# Interface mutations in a nanobody designed against an ArsR-type protein

The target was a helix-turn-helix (HTH) ArsR-type domain-containing protein from Pseudomonadota. The site was a largely helical, hydrophobic surface that combined residues from both ends of the chain.

Target sequence: MEKMDAIAKLSALAQPTRLDIYLAIARAKKGITSTEVAEQTGTMPTNTSVHLSILRNAGLVSSTKAGRTVTYRADGDALQTLSRFLIDAVG

Starting nanobody (VHH) sequence: EVQLVESGGGLVQPGRSLTLSCAASGSTGSVVFMGWYRQAPGKQRELVAAILLVFLLYADSVKGRFTISRDNAKNSIYLQMNSLRPEDTALYYCARLYLNGDLYFYWGQGTQVTVSS

Predicted starting complex, target first:
């Protein structure tokens, strides 16, 4: 993992609401819609959309479309890779 | 500028407990990683326990015995070390990583923990 990629991911997660949204997505093994994420996190739909865009641009989540439904999933390796980078960078 | 001060180290018998403290002064951006590292003589420095954002990380050798915690009001982290073993003998360092456009690393000077009969 490059330093700038780590900074981008940390920047995306170092905001309380956006971290809550990420965690809701990560717990949803079969994926989750933006409406479901908004409900689970108590976030307004327009704010949820902005947070999802930031998470996707940082490479922390991805989306797939099936018909009219957009489903979000967490990148399974992103946190593990970030943790390794930080452990090695500090120590 | 950020300064980190560890305390709580000492000499204890095997099976006893210690609590390490690390108080931070100053701030620069958002803290994204806070943790404890240790280095025994002749060994590489290793992570003991950390808080990555909200996630807790532990070395396998300390799981179930050590607990990391934080007190935001005191700008401090703690390491509760139970069931101490001679192999836990090391110089223990706290570290913090701040995000402020870039990554900024800060280390304490260390506190010695010695576990011996």
């Amino acid at each position: 993992m490059e330093k700038m990629d780590a900074i981008a991911k940390l920047s995306a997660l170092a905001q309380p609401t956006r971290l809550d949204i990420y965690l809701a997505i990560a717990r949803a093994k079969k994926g989750i819609t933006s409406t479901e994420v908004a409900e689970q996190t108590g976030t307004m739909p327009t704010n949820t959309s902005v947070h999802l865009s930031i998470l996707r641009n940082a490479g922390l989540v991805s989306s797939t479309k099936a018909g009219r439904t957009v489903t979000y999933r967490a990148d399974g390796d992103a946190l593990q890779t970030l943790s390794r980078f930080l452990i090695d960078a500090v120590g | 500028e950020v300064q980190l001060v560890e305390s709580g180290g000492g000499l204890v018998q095997p099976g006893r407990s210690l609590t390490l403290s690390c108080a931070a002064s100053g701030s620069t951006g958002s803290v994204v990683f806070m943790g404890w590292y240790r280095q025994a003589p002749g060994k590489q420095r290793e992570l003991v326990a950390a808080i990555l954002l909200v996630f807790l990380l532990y070395a396998d050798s300390v799981k179930g015995r050590f607990t990391i915690s934080r007190d935001n009001a005191k700008n401090s982290i703690y390491l509760q070390m139970n069931s101490l073993r001679p192999e836990d003998t090391a110089l223990y360092y706290c570290a913090r990583l701040y995000l402020n456009g870039d990554l900024y690393f800060y280390w304490g000077q260390g506190t010695q923990v010695t576990v011996s009969s």

In the starting design, binder Val32 (CDR1), Leu53 and Val54 (CDR2), and Leu99 and Leu103 (CDR3) met the target's N-terminal portion at Ile7, Leu10, Ser11, Leu13 and Leu19. Binder Asp102 formed a salt bridge with target Lys3, and binder Phe55 spanned target Leu23 and Leu79. The target's C-terminal stretch, from Ser83 to Val90, was covered by binder Phe33, Leu52, Leu97 and Phe105, together with framework residues Tyr37, Leu47 and Trp107.

All structures were computed rather than measured, so every effect on binding is a prediction.

## 1. F33P/L103F

F33P/L103F was predicted to leave the binder holding the target far less tightly than the starting design did. Binder Phe33 had rested against target Leu86 and Val90, and binder Leu103 against target Ile7, but the mutant could not be placed reliably on the target. Proline may have distorted the end of CDR1, or the new ring may have crowded CDR3; their effects could not be separated. The starting design was retained.

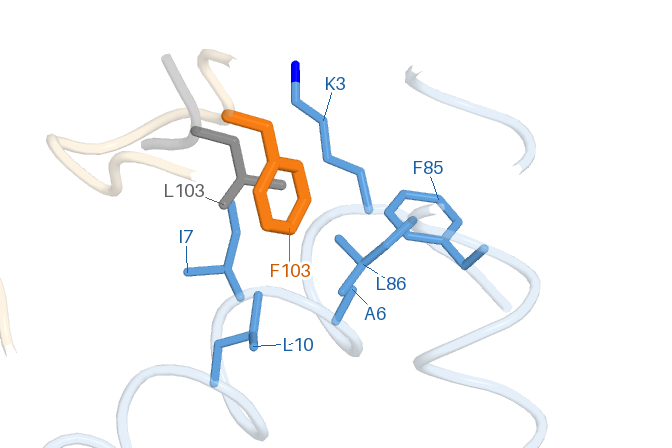
Binder mutation L103F is shown with target Lys3, Ile7, Leu10, Phe85 and Leu86, with the old side chain in gray, the new one in orange and target residues in blue. Dashes in these pictures mark polar contacts in a single prediction; only those that persist from model to model count as bonds in the text.

## 2. S30I/L57I

Once S30I/L57I was made, the binder was expected to grip the target more tightly than the starting design did. In CDR1, Ser30 had made no lasting contact, whereas Ile30 lay against target Ala14. In CDR2, Leu57 had grazed target Ser83, and Ile57 grazed both Ser83 and Ile87. The added nonpolar contact at target Ala14 was a plausible source of the gain, although neither mutation was tested alone. Both were carried forward.

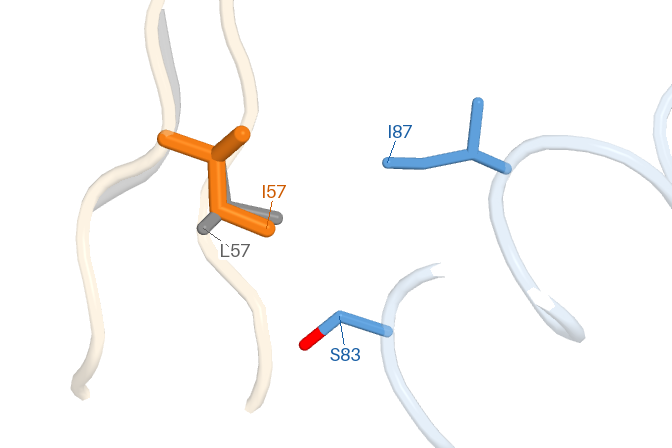
Binder mutation L57I is shown with target Ser83 and Ile87.

## 3. L53D

For L53D, the computed effect on binding was strongly unfavorable relative to the best design so far. Leu53 in CDR2 had contacted target Leu13, and with aspartate there, no dependable bound arrangement emerged. Burying a carboxylate against leucine would strip it of water without supplying a polar partner, which probably accounted for the loss. The mutation was discarded.

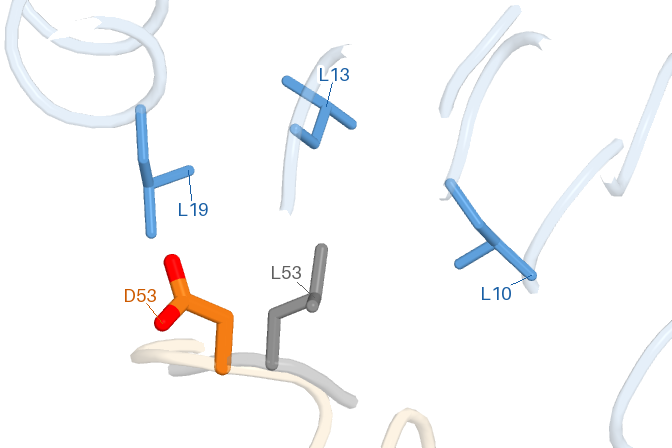
Binder mutation L53D is overlaid on the earlier design's pose, with target Leu10, Leu13 and Leu19.

## 4. L53W/L97N

L53W/L97N left the modelled binder attached less tightly than the best design so far. Binder Trp53 reached beyond target Leu13 to Leu10, Ala14 and Leu19, and binder Leu103 also gained target Leu10. However, Asn97 in CDR3 only brushed target Leu86, against which leucine had been seated. Binder Leu52 and Val54 also lost target Leu86 and Leu19, respectively. The bulky indole may have displaced its neighbors, or the polar amide may have suited its nonpolar surroundings poorly. Neither mutation was kept.

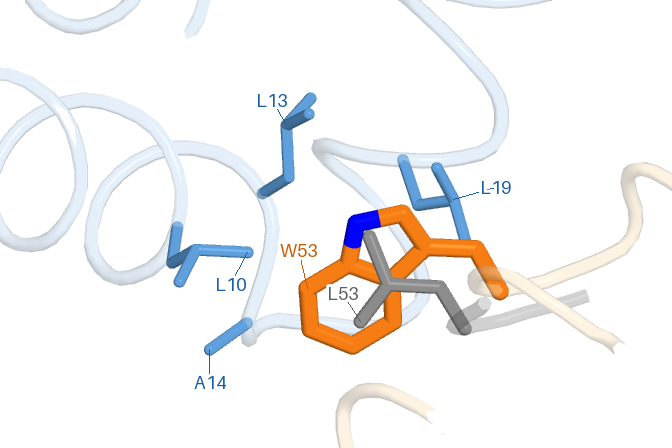
Binder mutation L53W is shown with target Leu10, Leu13, Ala14 and Leu19.

## 5. G101I/D102E

With G101I/D102E in place, the predicted grip was far looser than that of the best design so far. In CDR3, Gly101 had skimmed target Ile7 and Asp102 had paired with target Lys3; the mutant's position on the target was uncertain. Isoleucine may have disfavored a loop conformation open to glycine, or the longer glutamate may have misplaced the conserved charge. Both mutations were dropped.

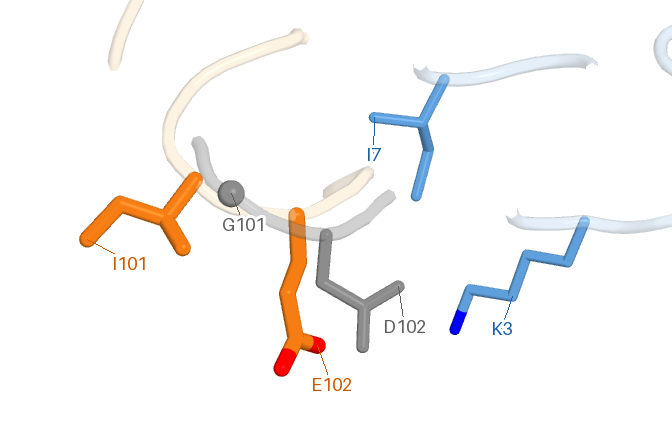
Binder mutations G101I/D102E are shown with target Lys3 and Ile7.

## 6. F33V

The predicted effect of F33V on binding was about neutral. In the best design so far, Phe33 of CDR1 contacted target Leu86 and Ile87, whereas valine kept only Leu86. Binder Tyr37 gained a hydrogen bond to the backbone of target Leu86, binder Leu52 exchanged target Ser83 for Leu82, and binder Val54 reached target Leu23, while binder Leu97 lost target Leu86. These adjustments may have offset removal of the ring. Phe33 was retained.

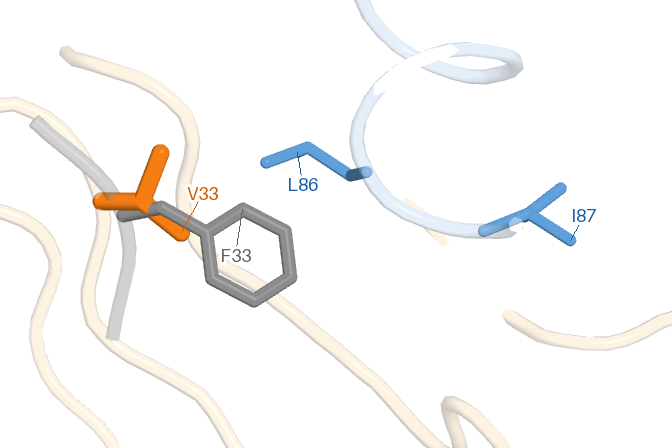
Binder mutation F33V is shown with target Leu86 and Ile87.

## 7. V54L

V54L was predicted to leave binding much weaker than in the best design so far. Val54 in CDR2 had lain against target Leu19, and leucine kept that contact while adding target Leu23. The contacts therefore did not explain the loss, although the loop may have needed the compact, β-branched shape of valine. The mutation was not adopted.

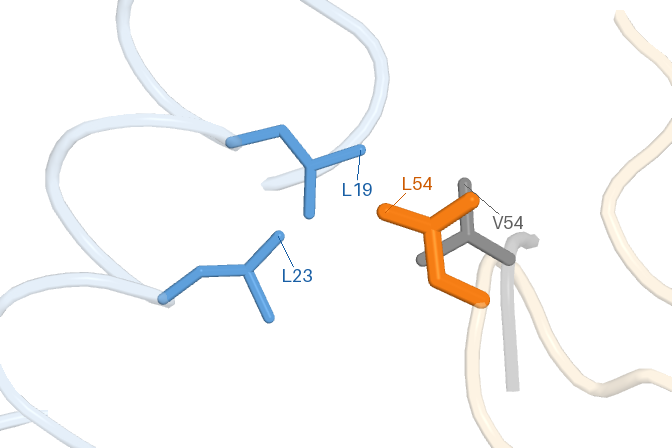
Binder mutation V54L is shown with target Leu19 and Leu23.

## 8. V54Y

Once V54Y was introduced, the binder was expected to hold the target more loosely than the best design so far did. Binder Tyr54 met target Leu19 just as valine had, so the contacts again offered no clear cause. Both larger replacements fared worse than valine, but the bulkier tyrosine cost less than leucine, suggesting that size alone did not set the penalty. Val54 stayed.

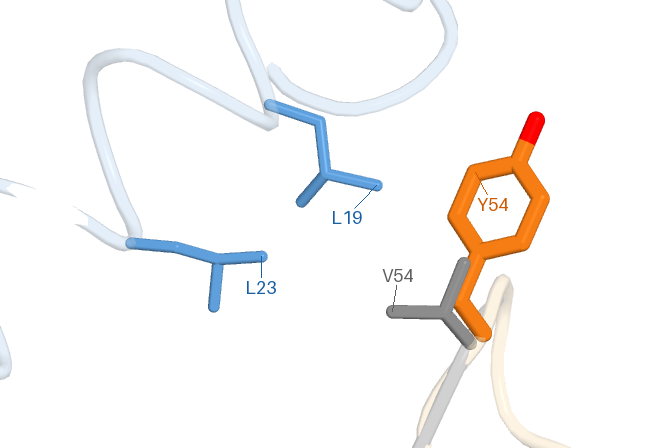
Binder mutation V54Y is shown with target Leu19 and Leu23.

## 9. V32A/F33H

V32A/F33H had a strongly unfavorable computed effect on binding. In CDR1, Ala32 preserved valine's contact with target Leu10, but His33 had no persistent partner where phenylalanine had met target Leu86 and Ile87. New contacts from binder Val54, Phe55 and Phe105 to target Leu23, Tyr22 and Ala89, respectively, did not compensate. Because valine had been tolerated at position 33, the polarity of histidine was a likelier problem than its size, though shortening residue 32 may also have contributed. The pair was discarded.

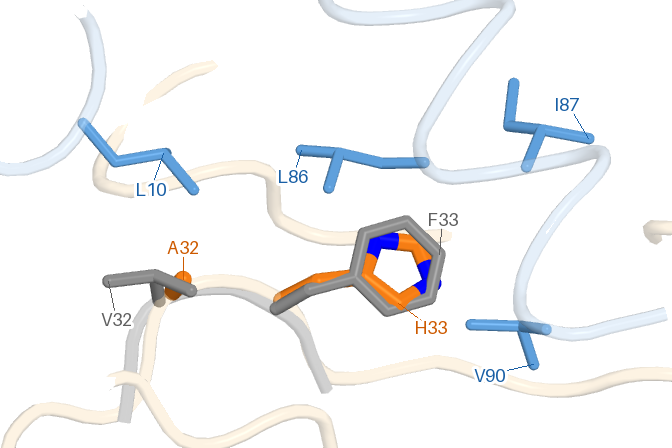
Binder mutations V32A/F33H are shown with target Leu10, Leu86, Ile87 and Val90.

## 10. L52E

L52E left the modelled binder bound about as tightly as the best design so far. Glu52 in CDR2 maintained leucine's contacts with target Ser83 and Leu86 and added a hydrogen bond to Ser83. That bond may have repaid the cost of partly burying a charge, an option that target Leu13 had not offered to binder Asp53. Leu52 was retained.

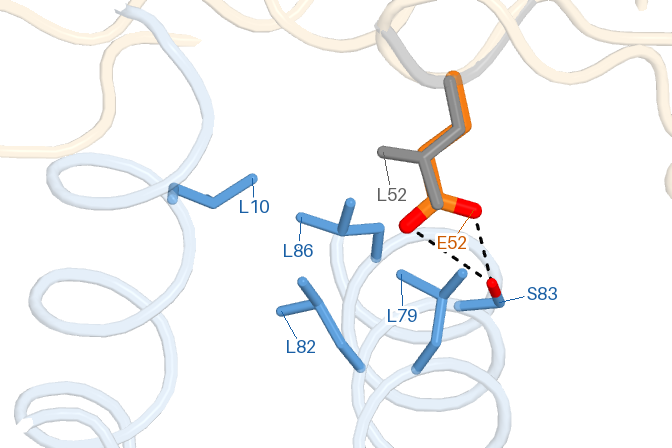
Binder mutation L52E is shown with target Leu10, Leu79, Leu82, Ser83 and Leu86.

## 11. T28V/L53F

After T28V/L53F was made, the predicted grip was tighter than that of the best design so far. Neither threonine nor valine at CDR1 position 28 engaged the target consistently. In CDR2, Phe53 retained leucine's contact with target Leu13 and extended to Leu10 and Ala14. The phenyl ring probably covered this nonpolar patch more fully, although an indirect contribution from T28V could not be excluded. Both mutations were carried forward.

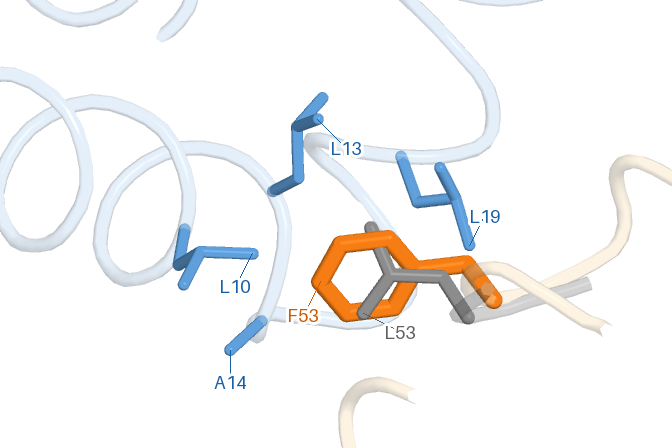
Binder mutation L53F is shown with target Leu10, Leu13, Ala14 and Leu19.

## 12. L97V

For L97V, the computed effect on binding was favorable. Leu97 in CDR3 had pressed against target Leu86, whereas valine made only glancing contact with Leu86 and Val90. Binder Leu103 gained target Leu10, while binder Leu52 and Leu99 lost target Leu86 and Ile7, respectively. The contacts did not readily explain the gain; a smaller side chain that was still nonpolar may have let CDR3 settle more comfortably. This mutant became the best design so far.

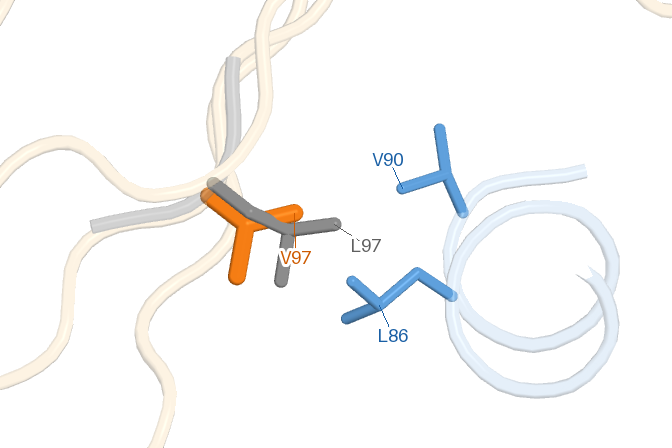
Binder mutation L97V is shown with target Leu86 and Val90.

## 13. L99H/F105V

L99H/F105V was predicted to leave the binder far less tightly bound than the best design so far. In CDR3, His99 stayed against target Ser11 and formed a hydrogen bond to it, but gave up leucine's contact with target Leu10. Binder Val105 kept target Val90 and lost Ala89. The new bond apparently could not replace the hydrophobic coverage lost across these positions. Neither mutation was kept.

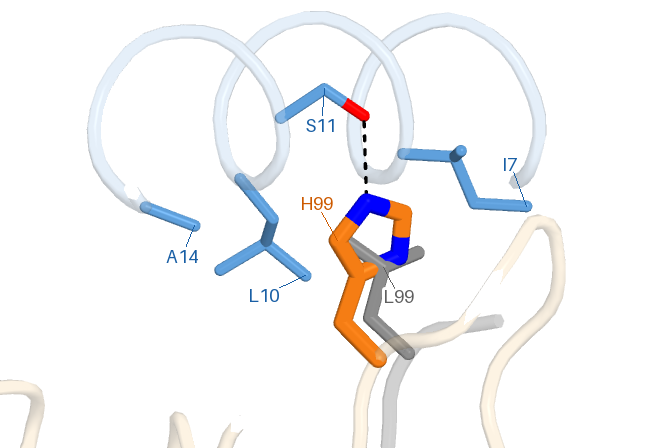
Binder mutation L99H is shown with target Ile7, Leu10, Ser11 and Ala14.

## 14. V32Y/V54F

With V32Y/V54F in place, the binder was expected to grip far more loosely than the best design so far did. Tyr32 in CDR1 kept target Leu10 and added Ala14, which binder Phe53 lost. Phe54 in CDR2 leaned on target Leu23, where valine had only skimmed Leu19 and Leu23, and binder Leu103 shifted from target Leu10 to Phe85. Tyrosine may have competed with Phe53 for space, and the result was also consistent with the earlier penalties for enlarging residue 54. The pair was dropped.

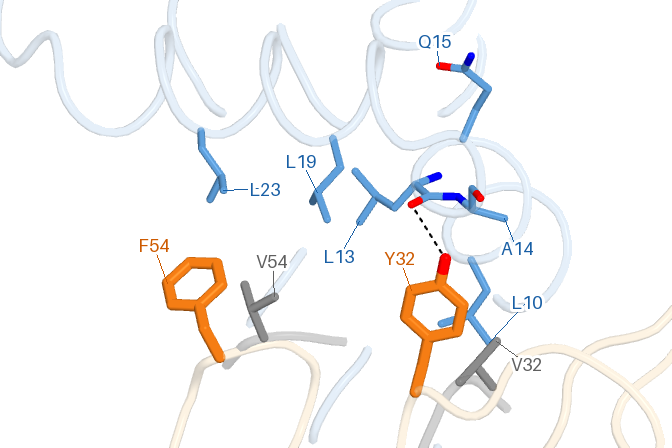
Binder mutations V32Y/V54F are shown with target Leu10, Leu13, Ala14, Gln15, Leu19 and Leu23.

## 15. F55L/A95I

F55L/A95I had essentially no net effect on predicted binding. Leu55 in CDR2 kept target Leu79 but lost the ring's contact with Leu23. At the base of CDR3, Ile95 sat against target Val90, which alanine had scarcely reached. Binder Leu52 and Ile57 gained target Leu79 and Ser83, respectively, and binder Leu103 traded target Leu10 for Phe85. Gains and losses may have cancelled, and the best design so far was unchanged.

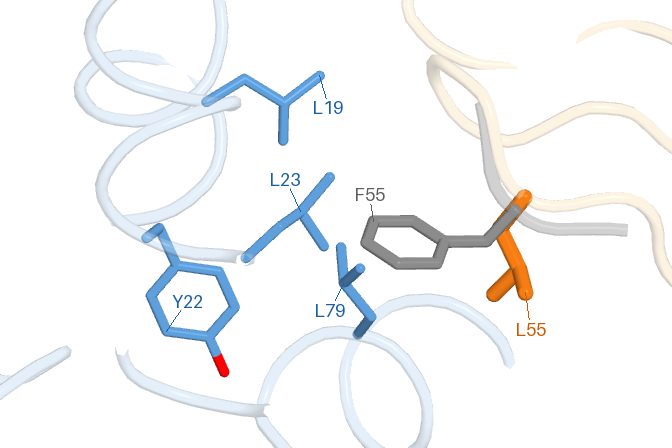
Binder mutation F55L is shown with target Leu19, Tyr22, Leu23 and Leu79.

## 16. L52V/L99I

L52V/L99I left the modelled binder holding about as tightly as the best design so far. Val52 in CDR2 preserved the contact with target Ser83, and Ile99 in CDR3 added target Ile7 to Leu10 and Ser11. Binder Val32 and Leu103 lost target Leu10, binder Val32 and Val97 gained target Leu86, and binder Phe53 exchanged target Ala14 for Leu79. These conservative mutations appeared to redistribute the packing without improving it and were not adopted.

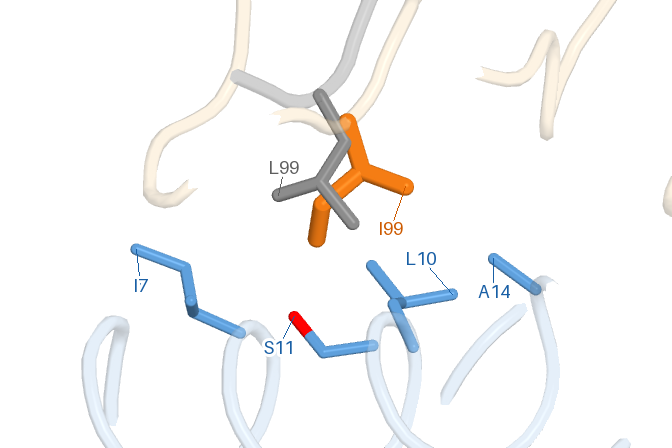
Binder mutation L99I is shown with target Ile7, Leu10, Ser11 and Ala14.

## Final design and interface preferences

The best design overall was mutant 12, which carried T28V/S30I/L53F/L57I/L97V. It had a confidently modelled interface and was predicted to bind far more tightly than the starting design.

Final nanobody sequence: EVQLVESGGGLVQPGRSLTLSCAASGSVGIVVFMGWYRQAPGKQRELVAAILFVFLIYADSVKGRFTISRDNAKNSIYLQMNSLRPEDTALYYCARVYLNGDLYFYWGQGTQVTVSS

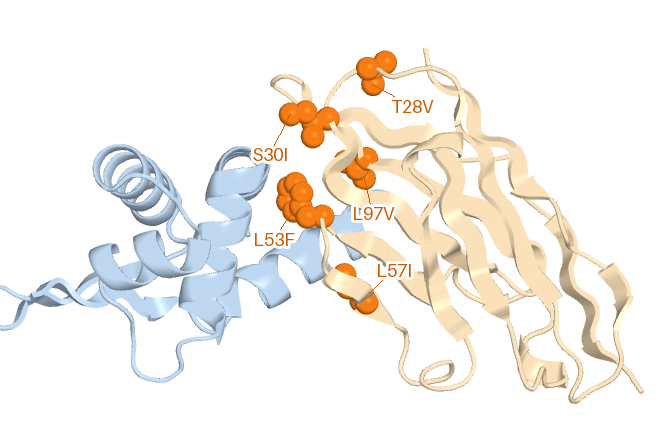
The whole final complex is shown with the target in pale blue, the binder in pale orange and side chains that differ from the start as orange spheres.

The predictions favored a closely fitted, mostly nonpolar binder surface. On the target's N-terminal side, binder Ile30, Val32, Phe53, Leu99 and Leu103 covered the patch from Ile7 to Ala14, flanked by the salt bridge from binder Asp102 to target Lys3. Binder Phe55 bridged target Leu23 and Leu79. Binder Phe33, Tyr37, Leu47, Phe105 and Trp107 enclosed the target's C-terminal end, with Tyr37 and Trp107 hydrogen-bonded to the backbone of target Ile87 and Val90, respectively.

The preferred binder side chains were valine at positions 54 and 97, isoleucine at 30 and phenylalanine at 53, although the last two were tested only alongside other mutations. Position 52 was permissive, accepting glutamate beside target Ser83. Nonpolar alternatives were tolerated at 33 and, within paired mutations, at 52, 55, 95 and 99.

The predictions argued most directly against aspartate at binder position 53 and larger residues at 54. Paired mutations also cautioned against proline or histidine at 33, tyrosine at 32, polar residues at 97 or 99, a smaller residue at 105, and alteration of Gly101 and Asp102. Added contacts alone were a poor guide to predicted affinity, which appeared to depend on how well each side chain fitted among its neighbors.